An aspartate in a loop of the target, a DUF402 domain-containing protein from a Lachnospiraceae bacterium, is ringed by arginines from the starting nanobody. Beside it lie an acidic stretch of helix and strands bearing both basic and hydrophobic side chains. All structures and outcomes here come from computation, not measurement, and real binding may differ.

Target: MDINGLKLYRRRFIPDELTWLKDDEILRLDDELMITRWQSLRPRRDFDGGISVFFLKEGWKVSKILDRDGNVLHWYCDIIDIVKNEEENSLTYEDLLFDVVVSPSGKVKVLDCDEAAQAFEQGLITKEQLIHALKAMHELLEVIYHSRFDRLQAIVESYDGTSSQSL

Starting nanobody: QVQLVESGGGLVQAGGSLRLSCAASGINVSRYIMGWYRQAPGKERELVAGIDRPFDTTYYADSVKGRFTISRDNAKNTVYLQMNSLKPEDTAVYYCAAKRQVDDYYMYWGQGTQVTVSS

In silico complex, binder last:
């Protein structure tokens, strides 16, 4: 994969869509991590922006979500799978529906397990995708419950010093 | 099909109160970031209030902070905007909007409800 000219896509299964993330800045891409910085089309005080770290082997996307004052709103963790196309120089991450959200105070919520079950029952995701998502979510929750989430946050924070997110 | 239907607009004297409702179908409001936008004649549409998921963190424009309150009732699949201490500058068409995640590029929109505040 060549970071220059890389096409980054997000695949969702509910609703069914493929989105080109053309405005995302790719700060790092290697075999273990991809790091992106993104912002809404409204870059002023009302915009949503953040930094995402993709743990490519683990199947996690950990995003620092900021409010318009630049304070952390929450940490949003997506369970994903990665599809590479070397010929097209493209990377698609597939959103496997399970989410884990961590508040600044440390509250943890697991979201959308019922939608993941529905997607499997409707044939929108495969058995292999569901098993991967469950294992990846389990490992993420083990990190969070054993007070190691700060190690993931530290990776995100190490790239935040280069951010130009305006307040 | 996703449908957002606003109601509760009308004419009110300055200092009065209104409660707007947004009834949703085709989505579950508890799974969405919900917001209220407004557009006065000749002006761009602006975000007034938002409520995030899953912790229901709320957001308000400075011009309405302390006067307006956004809330949702998941059992009724409805989002509310309580508007107190209304001012003539609050006169606008108010729109309910929804998006799934913070990094989404589009939102679902209602048709709007008129709020008119007389002096």
């Amino acid at each position: 994969m060549d970071i220059n000219g890389l096409k980054l896509y997000r695949r969702r299964f509910i609703p069914d869509e493929l989105t080109w993330l053309k405005d995302d800045e790719i700060l790092r891409l290697d075999d273990e991590l991809m790091i992106t910085r993104w912002q809404s089309l409204r870059p002023r005080r009302d915009f949503d922006g953040g930094i995402s770290v993709f743990f490519l082997k683990e199947g996690w996307k950990v995003s620092k979500i900021l409010d318009r004052d630049g304070n952390v709103l929450h940490w949003y963790c997506d369970i994903i799978d990665i599809v590479k196309n070397e010929e097209e120089n493209s990377l698609t991450y597939e959103d496997l529906l399970f989410d884990v959200v961590v508040s600044p105070s440390g509250k943890v919520k697991v979201l959308d397990c019922d939608e993941a079950a529905q997607a499997f029952e409707q044939g929108l995701i495969t058995k292999e995708q569901l098993i991967h998502a469950l294992k990846a979510m389990h490992e993420l929750l083990e990190v969070i419950y054993h007070s190691r989430f700060d190690r993931l946050q530290a990776i995100v924070e190490s790239y935040d010093g280069t951010s130009s997110q305006s307040l | 099909q996703v449908q957002l239907v606003e109601s509760g607009g009308g004419l009110v004297q300055a200092g009065g109160s209104l409660r707007l409702s947004c009834a949703a179908s085709g989505i579950n409001v508890s799974r969405y970031i919900m917001g209220w936008y407004r557009q006065a004649p000749g002006k761009e549409r602006e975000l007034v209030a938002g409520i995030d998921r899953p912790f229901d963190t709320t957001y308000y424009a400075d011009s309405v902070k302390g006067r307006f309150t956004i809330s949702r009732d998941n059992a009724k699949n409805t989002v509310y905007l309580q508007m107190n201490s209304l001012k003539p500058e609050d006169t606008a068409v108010y729109y309910c909007a929804a998006k799934r995640q913070v990094d989404d590029y589009y939102m679902y929109w209602g048709q709007g409800t008129q709020v008119t505040v007389s002096s």

Numbering is sequential along each chain, without an antibody scheme. Each trial mutates the running best, initially the starting nanobody.

## Trial 1: Y106->P

Y106->P is assessed for its effect on binding, and the prediction is neutral. Neither tyrosine nor proline holds a steady target contact at this CDR3 position. Elsewhere, binder K65 gains a salt bridge to target D69, while binder Y59 loses its hydrogen bond to target D46. The running best stays.

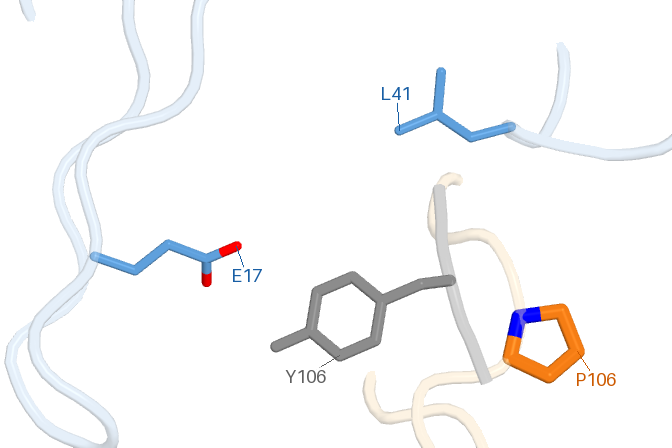
Y106->P near target E17 and L41, with the old side chain gray, the new one orange and target residues blue. The close-ups each come from a single predicted structure, whose polar contacts are dashed; the text follows the consensus of the predictions, so the two can differ.

## Trial 2: F55->M/R100->K/D104->G

The set F55->M/R100->K/D104->G is predicted to underperform the running best. In CDR2, F55 lies against target V101, S103, K107 and K109, whereas methionine reaches only K109. In CDR3, lysine at 100 keeps the salt bridge to target E115 and rests on R12, but gives up D112. Glycine at 104 forfeits the bridges to target R10 and R12. Any of these losses could be responsible, and the set is dropped.

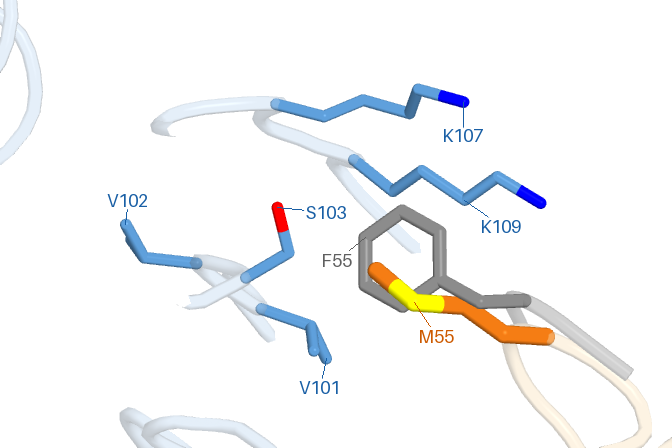
F55->M with target V101, S103, K107 and K109.

## Trial 3: Y105->F

In mutant Y105->F, predicted binding is preserved. This CDR3 tyrosine only grazes target L41, and phenylalanine finds no lasting contact. The hydroxyl seems to contribute little at this stage, and the running best is unchanged.

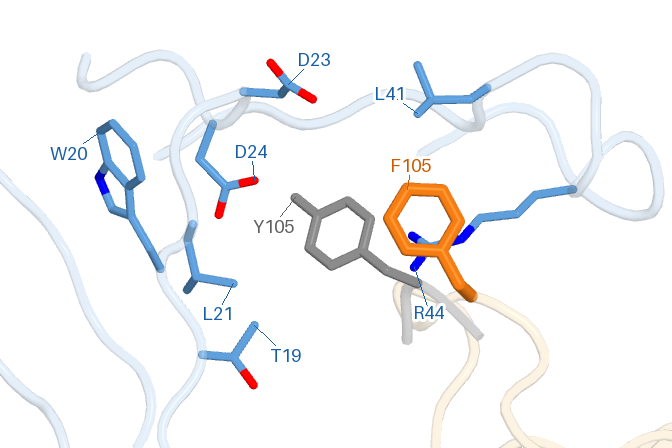
Y105->F with target T19, L21, D24 and L41.

## Trial 4: F55->Y

For F55->Y, the computed call is neutral. Tyrosine keeps the ring's packing and adds hydrogen bonding to the backbone of target V101 and K107. That gain may be offset in CDR3, where binder Q101 lets go of target R12 and binder D103 of target R10. Phenylalanine stays.

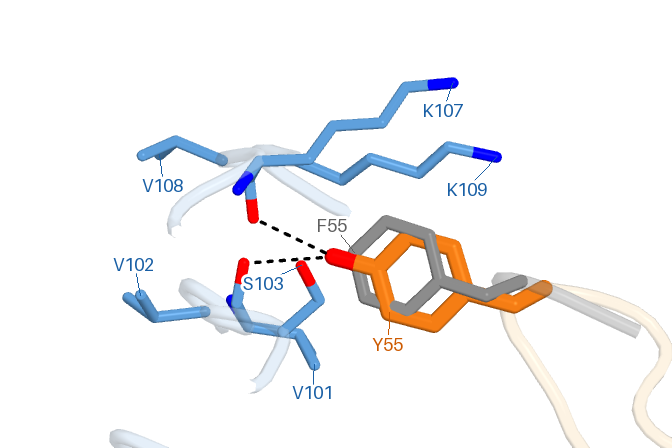
F55->Y with target V101, S103, K107 and K109.

## Trial 5: R31->S/F55->M/R100->I

The set R31->S/F55->M/R100->I is predicted to fall far below the running best and is discarded. No reliable binding arrangement emerges, so only the old contacts can be read. Binder R31, in CDR1, pairs with target D112 and D114, and binder R100 with D112 and E115. Removing both charges along with the F55 ring plausibly strips away too much anchoring, though the blame cannot be divided.

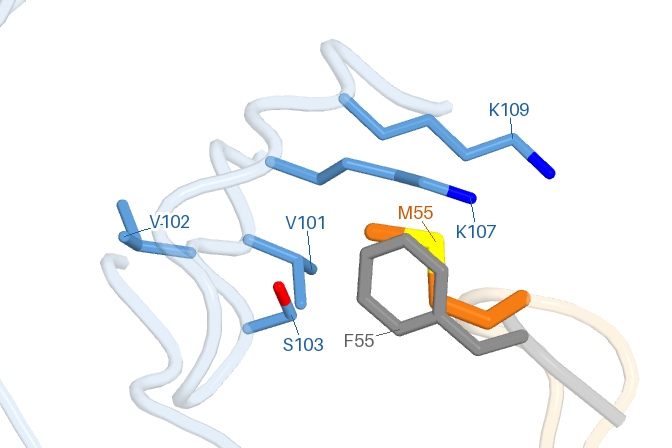
F55->M, one mutation of the set, with target V101, S103, K107 and K109.

## Trial 6: Q101->W

Mutant Q101->W is expected to retain its binding. The CDR3 glutamine hydrogen-bonds to target R12, and tryptophan packs against that arginine instead. Aromatic rings sit well against arginine, so this may be an even trade. Glutamine is kept.

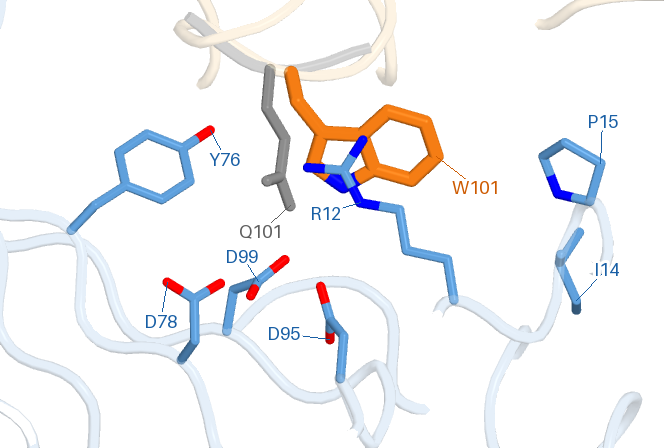
Q101->W with target R12, Y76, D78 and D95.

## Trial 7: Y59->H

The predicted effect of Y59->H is neutral, and the running best stands. The CDR2 tyrosine hydrogen-bonds to target D46, while histidine has no stable partner. That bond also vanishes without penalty in trials 1, 3 and 6, so it appears dispensable.

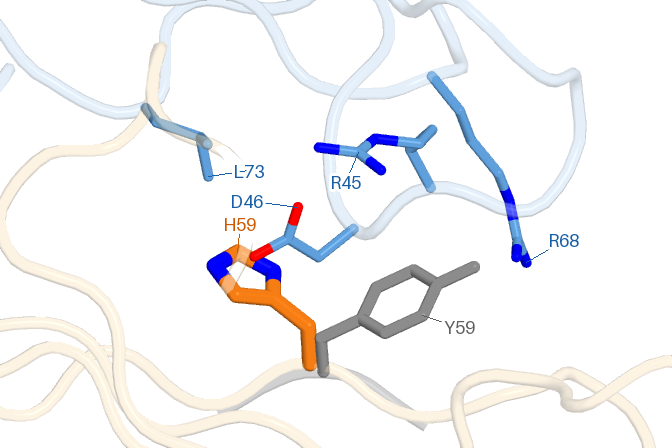
Y59->H with target D46, R68 and L73.

## Trial 8: R53->W

R53->W is predicted to trail the running best by a wide margin and is rejected. This CDR2 arginine hydrogen-bonds to target Y76 and forms a salt bridge with D112. With tryptophan, the nanobody has no dependable placement. A bulky, uncharged ring probably fits poorly where a flexible side chain reaches polar partners.

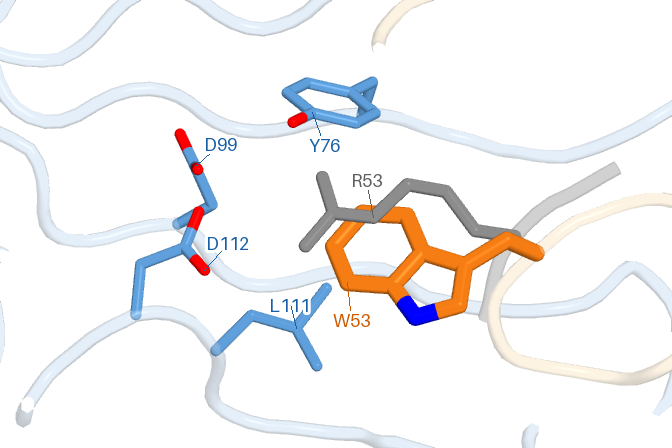
R53->W with target Y76, D99, L111 and D112.

## Trial 9: F55->K

In mutant F55->K, predicted binding is diminished. Lysine holds none of the ring's contacts, the nanobody shifts, and neighboring binder P54 loses its packing on target K109 and L111. A positive charge is likely unwelcome beside target K107 and K109, whose hydrocarbon stems suit a ring. F55 remains.

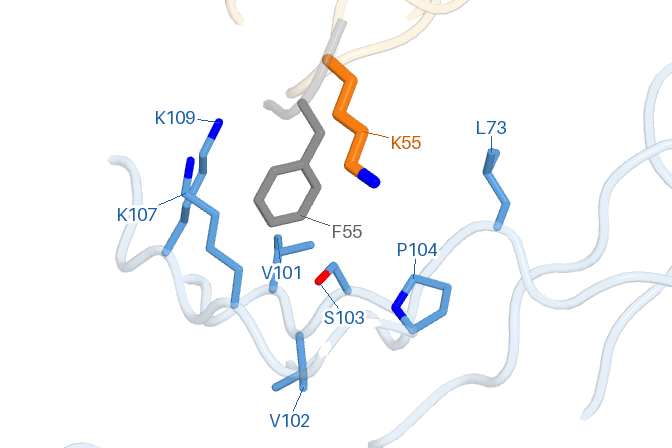
F55->K with target V101, S103, K107 and K109.

## Trial 10: R53->S/Y59->F/Y105->R

Taken together, R53->S/Y59->F/Y105->R receives a neutral prediction and is not adopted. Serine abandons target Y76 and D112, and phenylalanine trades the bond to target D46 for packing on F47. Arginine at 105 settles on target L21 and L41 and forms a salt bridge with D24. These gains may compensate for losing R53, or a small serine may simply cost little.

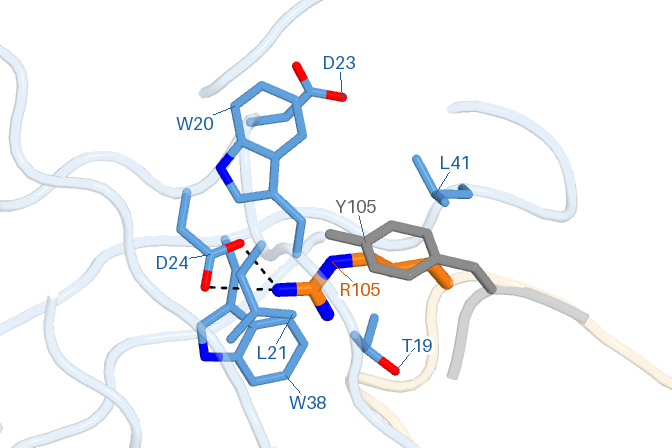
Y105->R with target L21, D24 and L41.

## Trial 11: R53->L

R53->L is computed to underperform the running best. Leucine merely brushes target H74 and replaces neither the hydrogen bond to Y76 nor the bridge to D112. Together with the tryptophan result, this suggests that large hydrophobic side chains are ill suited here. Arginine stays.

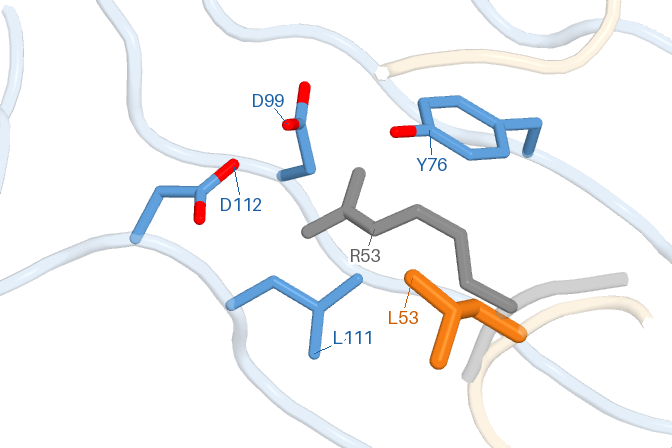
R53->L with target Y76, D99, L111 and D112.

## Trial 12: R53->K/F55->N/Y105->E

Mutant R53->K/F55->N/Y105->E has weaker predicted binding and is set aside. Lysine still bonds to target Y76 but pairs with D99 instead of D112, and glutamate at 105 finds no partner. Asparagine exchanges the ring's packing for a hydrogen bond to target K109, while binder P54 loses its hold on K109 and L111. The echo of trial 9 hints that the ring steadies CDR2, although no mutation is isolated here.

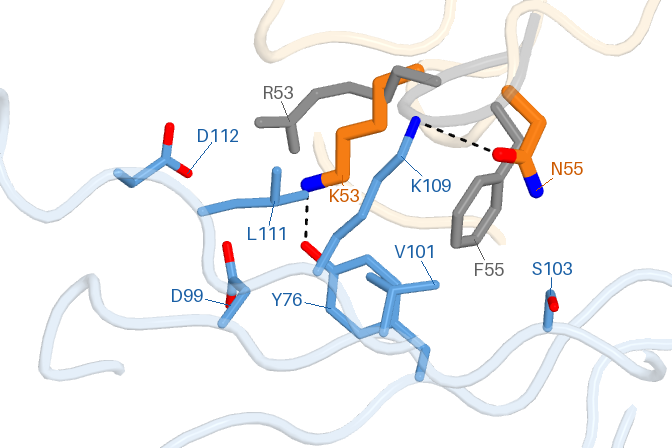
R53->K and F55->N with target Y76, D99, V101, K109 and D112.

## Trial 13: R31->K

For R31->K, the predicted call is favorable. Lysine keeps the salt bridges to target D112 and D114 and adds packing against E115. It may simply fit this acidic stretch more snugly in the present design. The mutant becomes the running best.

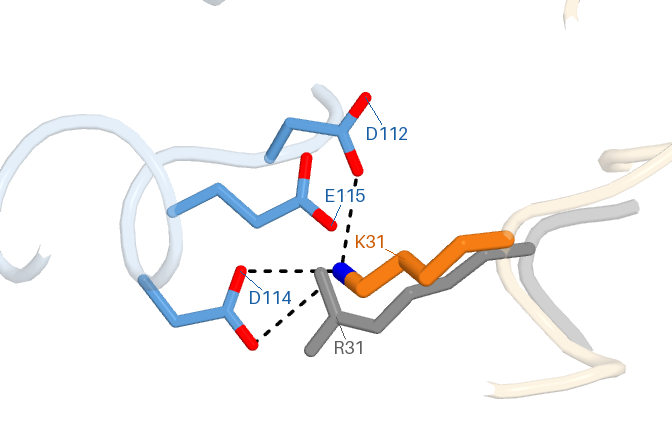
R31->K with target D112, D114 and E115.

## Trial 14: K99->Q

K99->Q is predicted to outperform the running best and is carried forward. The CDR3 lysine only skims target D46 and F47, and glutamine only skims R42, while binder framework residue Y37 gains packing on target P43. Such light contacts hardly explain the result, though removing a positive charge near target R42 may help.

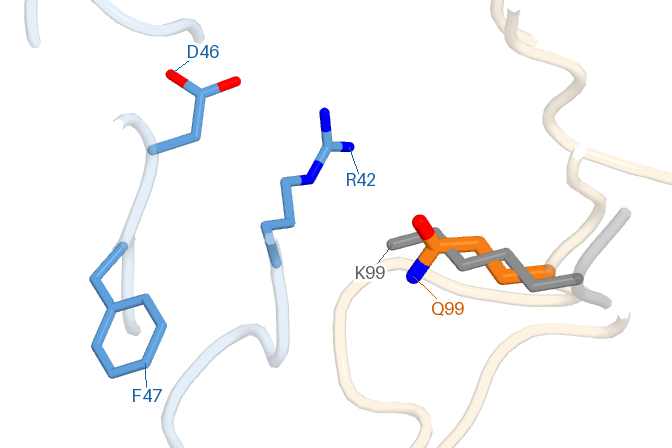
K99->Q with target R42, D46 and F47.

## Trial 15: Y108->W

In mutant Y108->W, expected binding declines. This CDR3 tyrosine lightly touches target P15 and E17, and tryptophan holds no contact. Binder Y37 leaves target P43, and binder Y105, by now engaged with target D23 and D24, moves toward T19 and L41. The cost may come indirectly from this rearrangement, and tyrosine is retained.

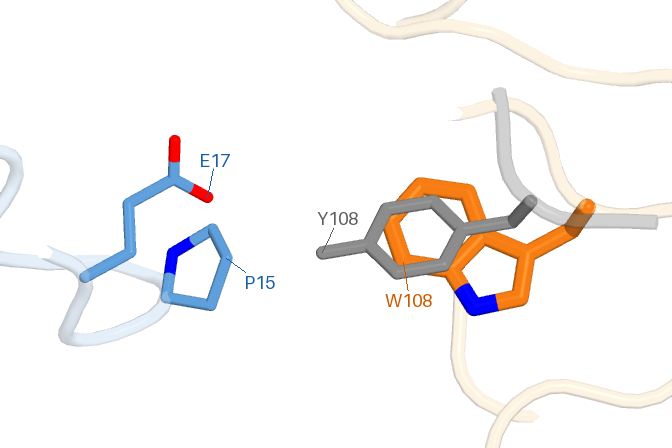
Y108->W with target P15 and E17.

## Trial 16: P54->F

The computed verdict on P54->F is unfavorable. Phenylalanine keeps the backbone hydrogen bond to target K109 and the packing on V101 and L111, and swaps packing on K109 for H74 and Y76. The contacts do not explain the decline, but proline's rigid backbone may help shape CDR2. Proline stays.

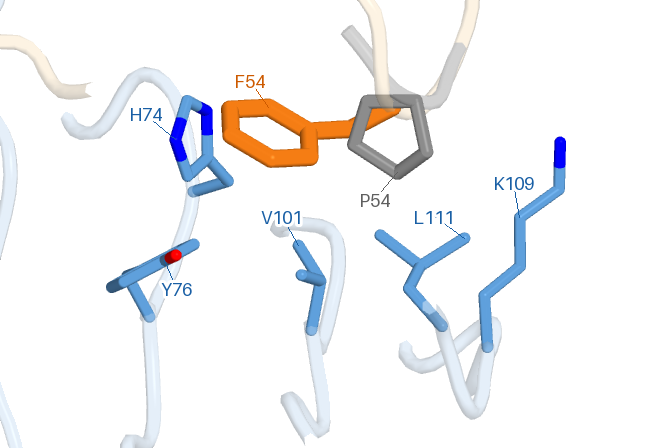
P54->F with target H74, Y76, V101, K109 and L111.

## Trial 17: K31->R/V102->T/Y105->K

The set K31->R/V102->T/Y105->K is predicted to surpass the running best and replaces it. Arginine at 31 extends its salt bridging to target E115. Threonine, similar in shape to valine, keeps the CDR3 packing on target W38 and I65. Lysine at 105 trades tyrosine's hydrogen bonds to target D23 and D24 for a salt bridge to D24, and lies along T19 and L21. That charge pairing recalls trial 10, but this trial cannot apportion credit.

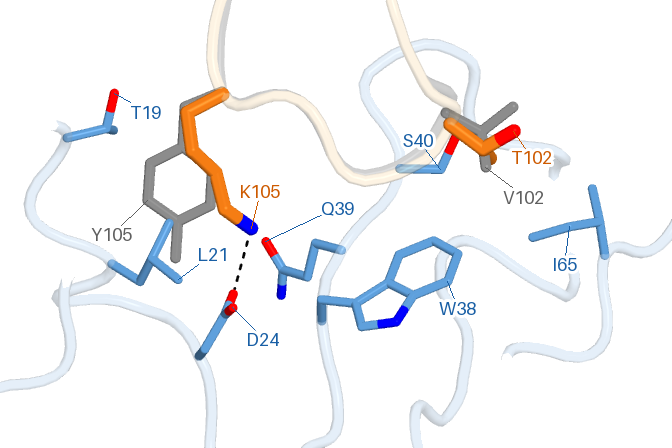
Y105->K and V102->T with target T19, L21, D24, W38 and I65.

## Trial 18: R31->K

In mutant R31->K, predicted binding is maintained, and arginine stays. Lysine gives up the bridge to target E115 but still packs on it and pairs with D112 and D114. Its earlier advantage thus seems to depend on context, and the gain in trial 17 probably comes from V102->T, Y105->K or both.

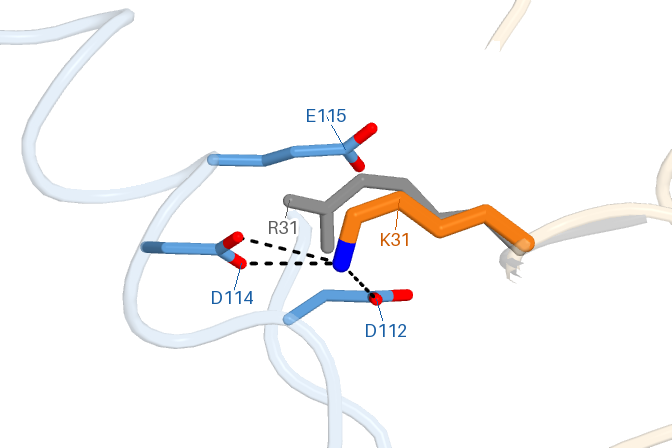
R31->K with target D112, D114 and E115.

## What the target asks of a binder

The best design overall comes from trial 17 and differs from the start by K99->Q/V102->T/Y105->K. Its predicted binding is far better than the starting nanobody's, and its interface is modelled with confidence.

Final nanobody: QVQLVESGGGLVQAGGSLRLSCAASGINVSRYIMGWYRQAPGKERELVAGIDRPFDTTYYADSVKGRFTISRDNAKNTVYLQMNSLKPEDTAVYYCAAQRQTDDKYMYWGQGTQVTVSS

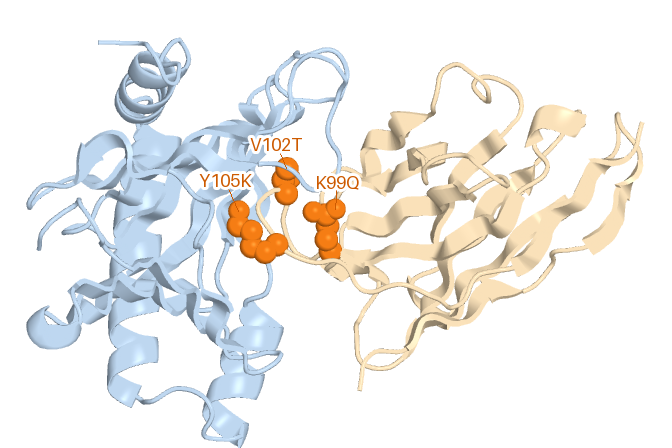
The final complex, with the target pale blue, the binder pale orange and side chains that differ from the start as orange spheres.

The predictions favor positive charge facing target D112, D114 and E115: arginine or lysine at binder position 31, and arginines at 53 and 100. In CDR2, they favor proline at 54 and phenylalanine or tyrosine at 55, resting on the strand surface around target V101 and K109.

In CDR3, the favored design sets binder D103 and D104 against target K61, R10 and R12, the compact binder T102 on target W38 and I65, and binder K105 toward target D24. These positions change only in combination or not at all, so their individual worth is less certain. Glutamine is preferred over lysine at binder position 99, while 59, 101 and 106 tolerate the replacements tried.

The predictions disfavor large hydrophobic residues at binder position 53, phenylalanine at 54, lysine at 55 and tryptophan at 108. They also argue against giving up the ring at 55 together with the charges that face the target's acidic patch.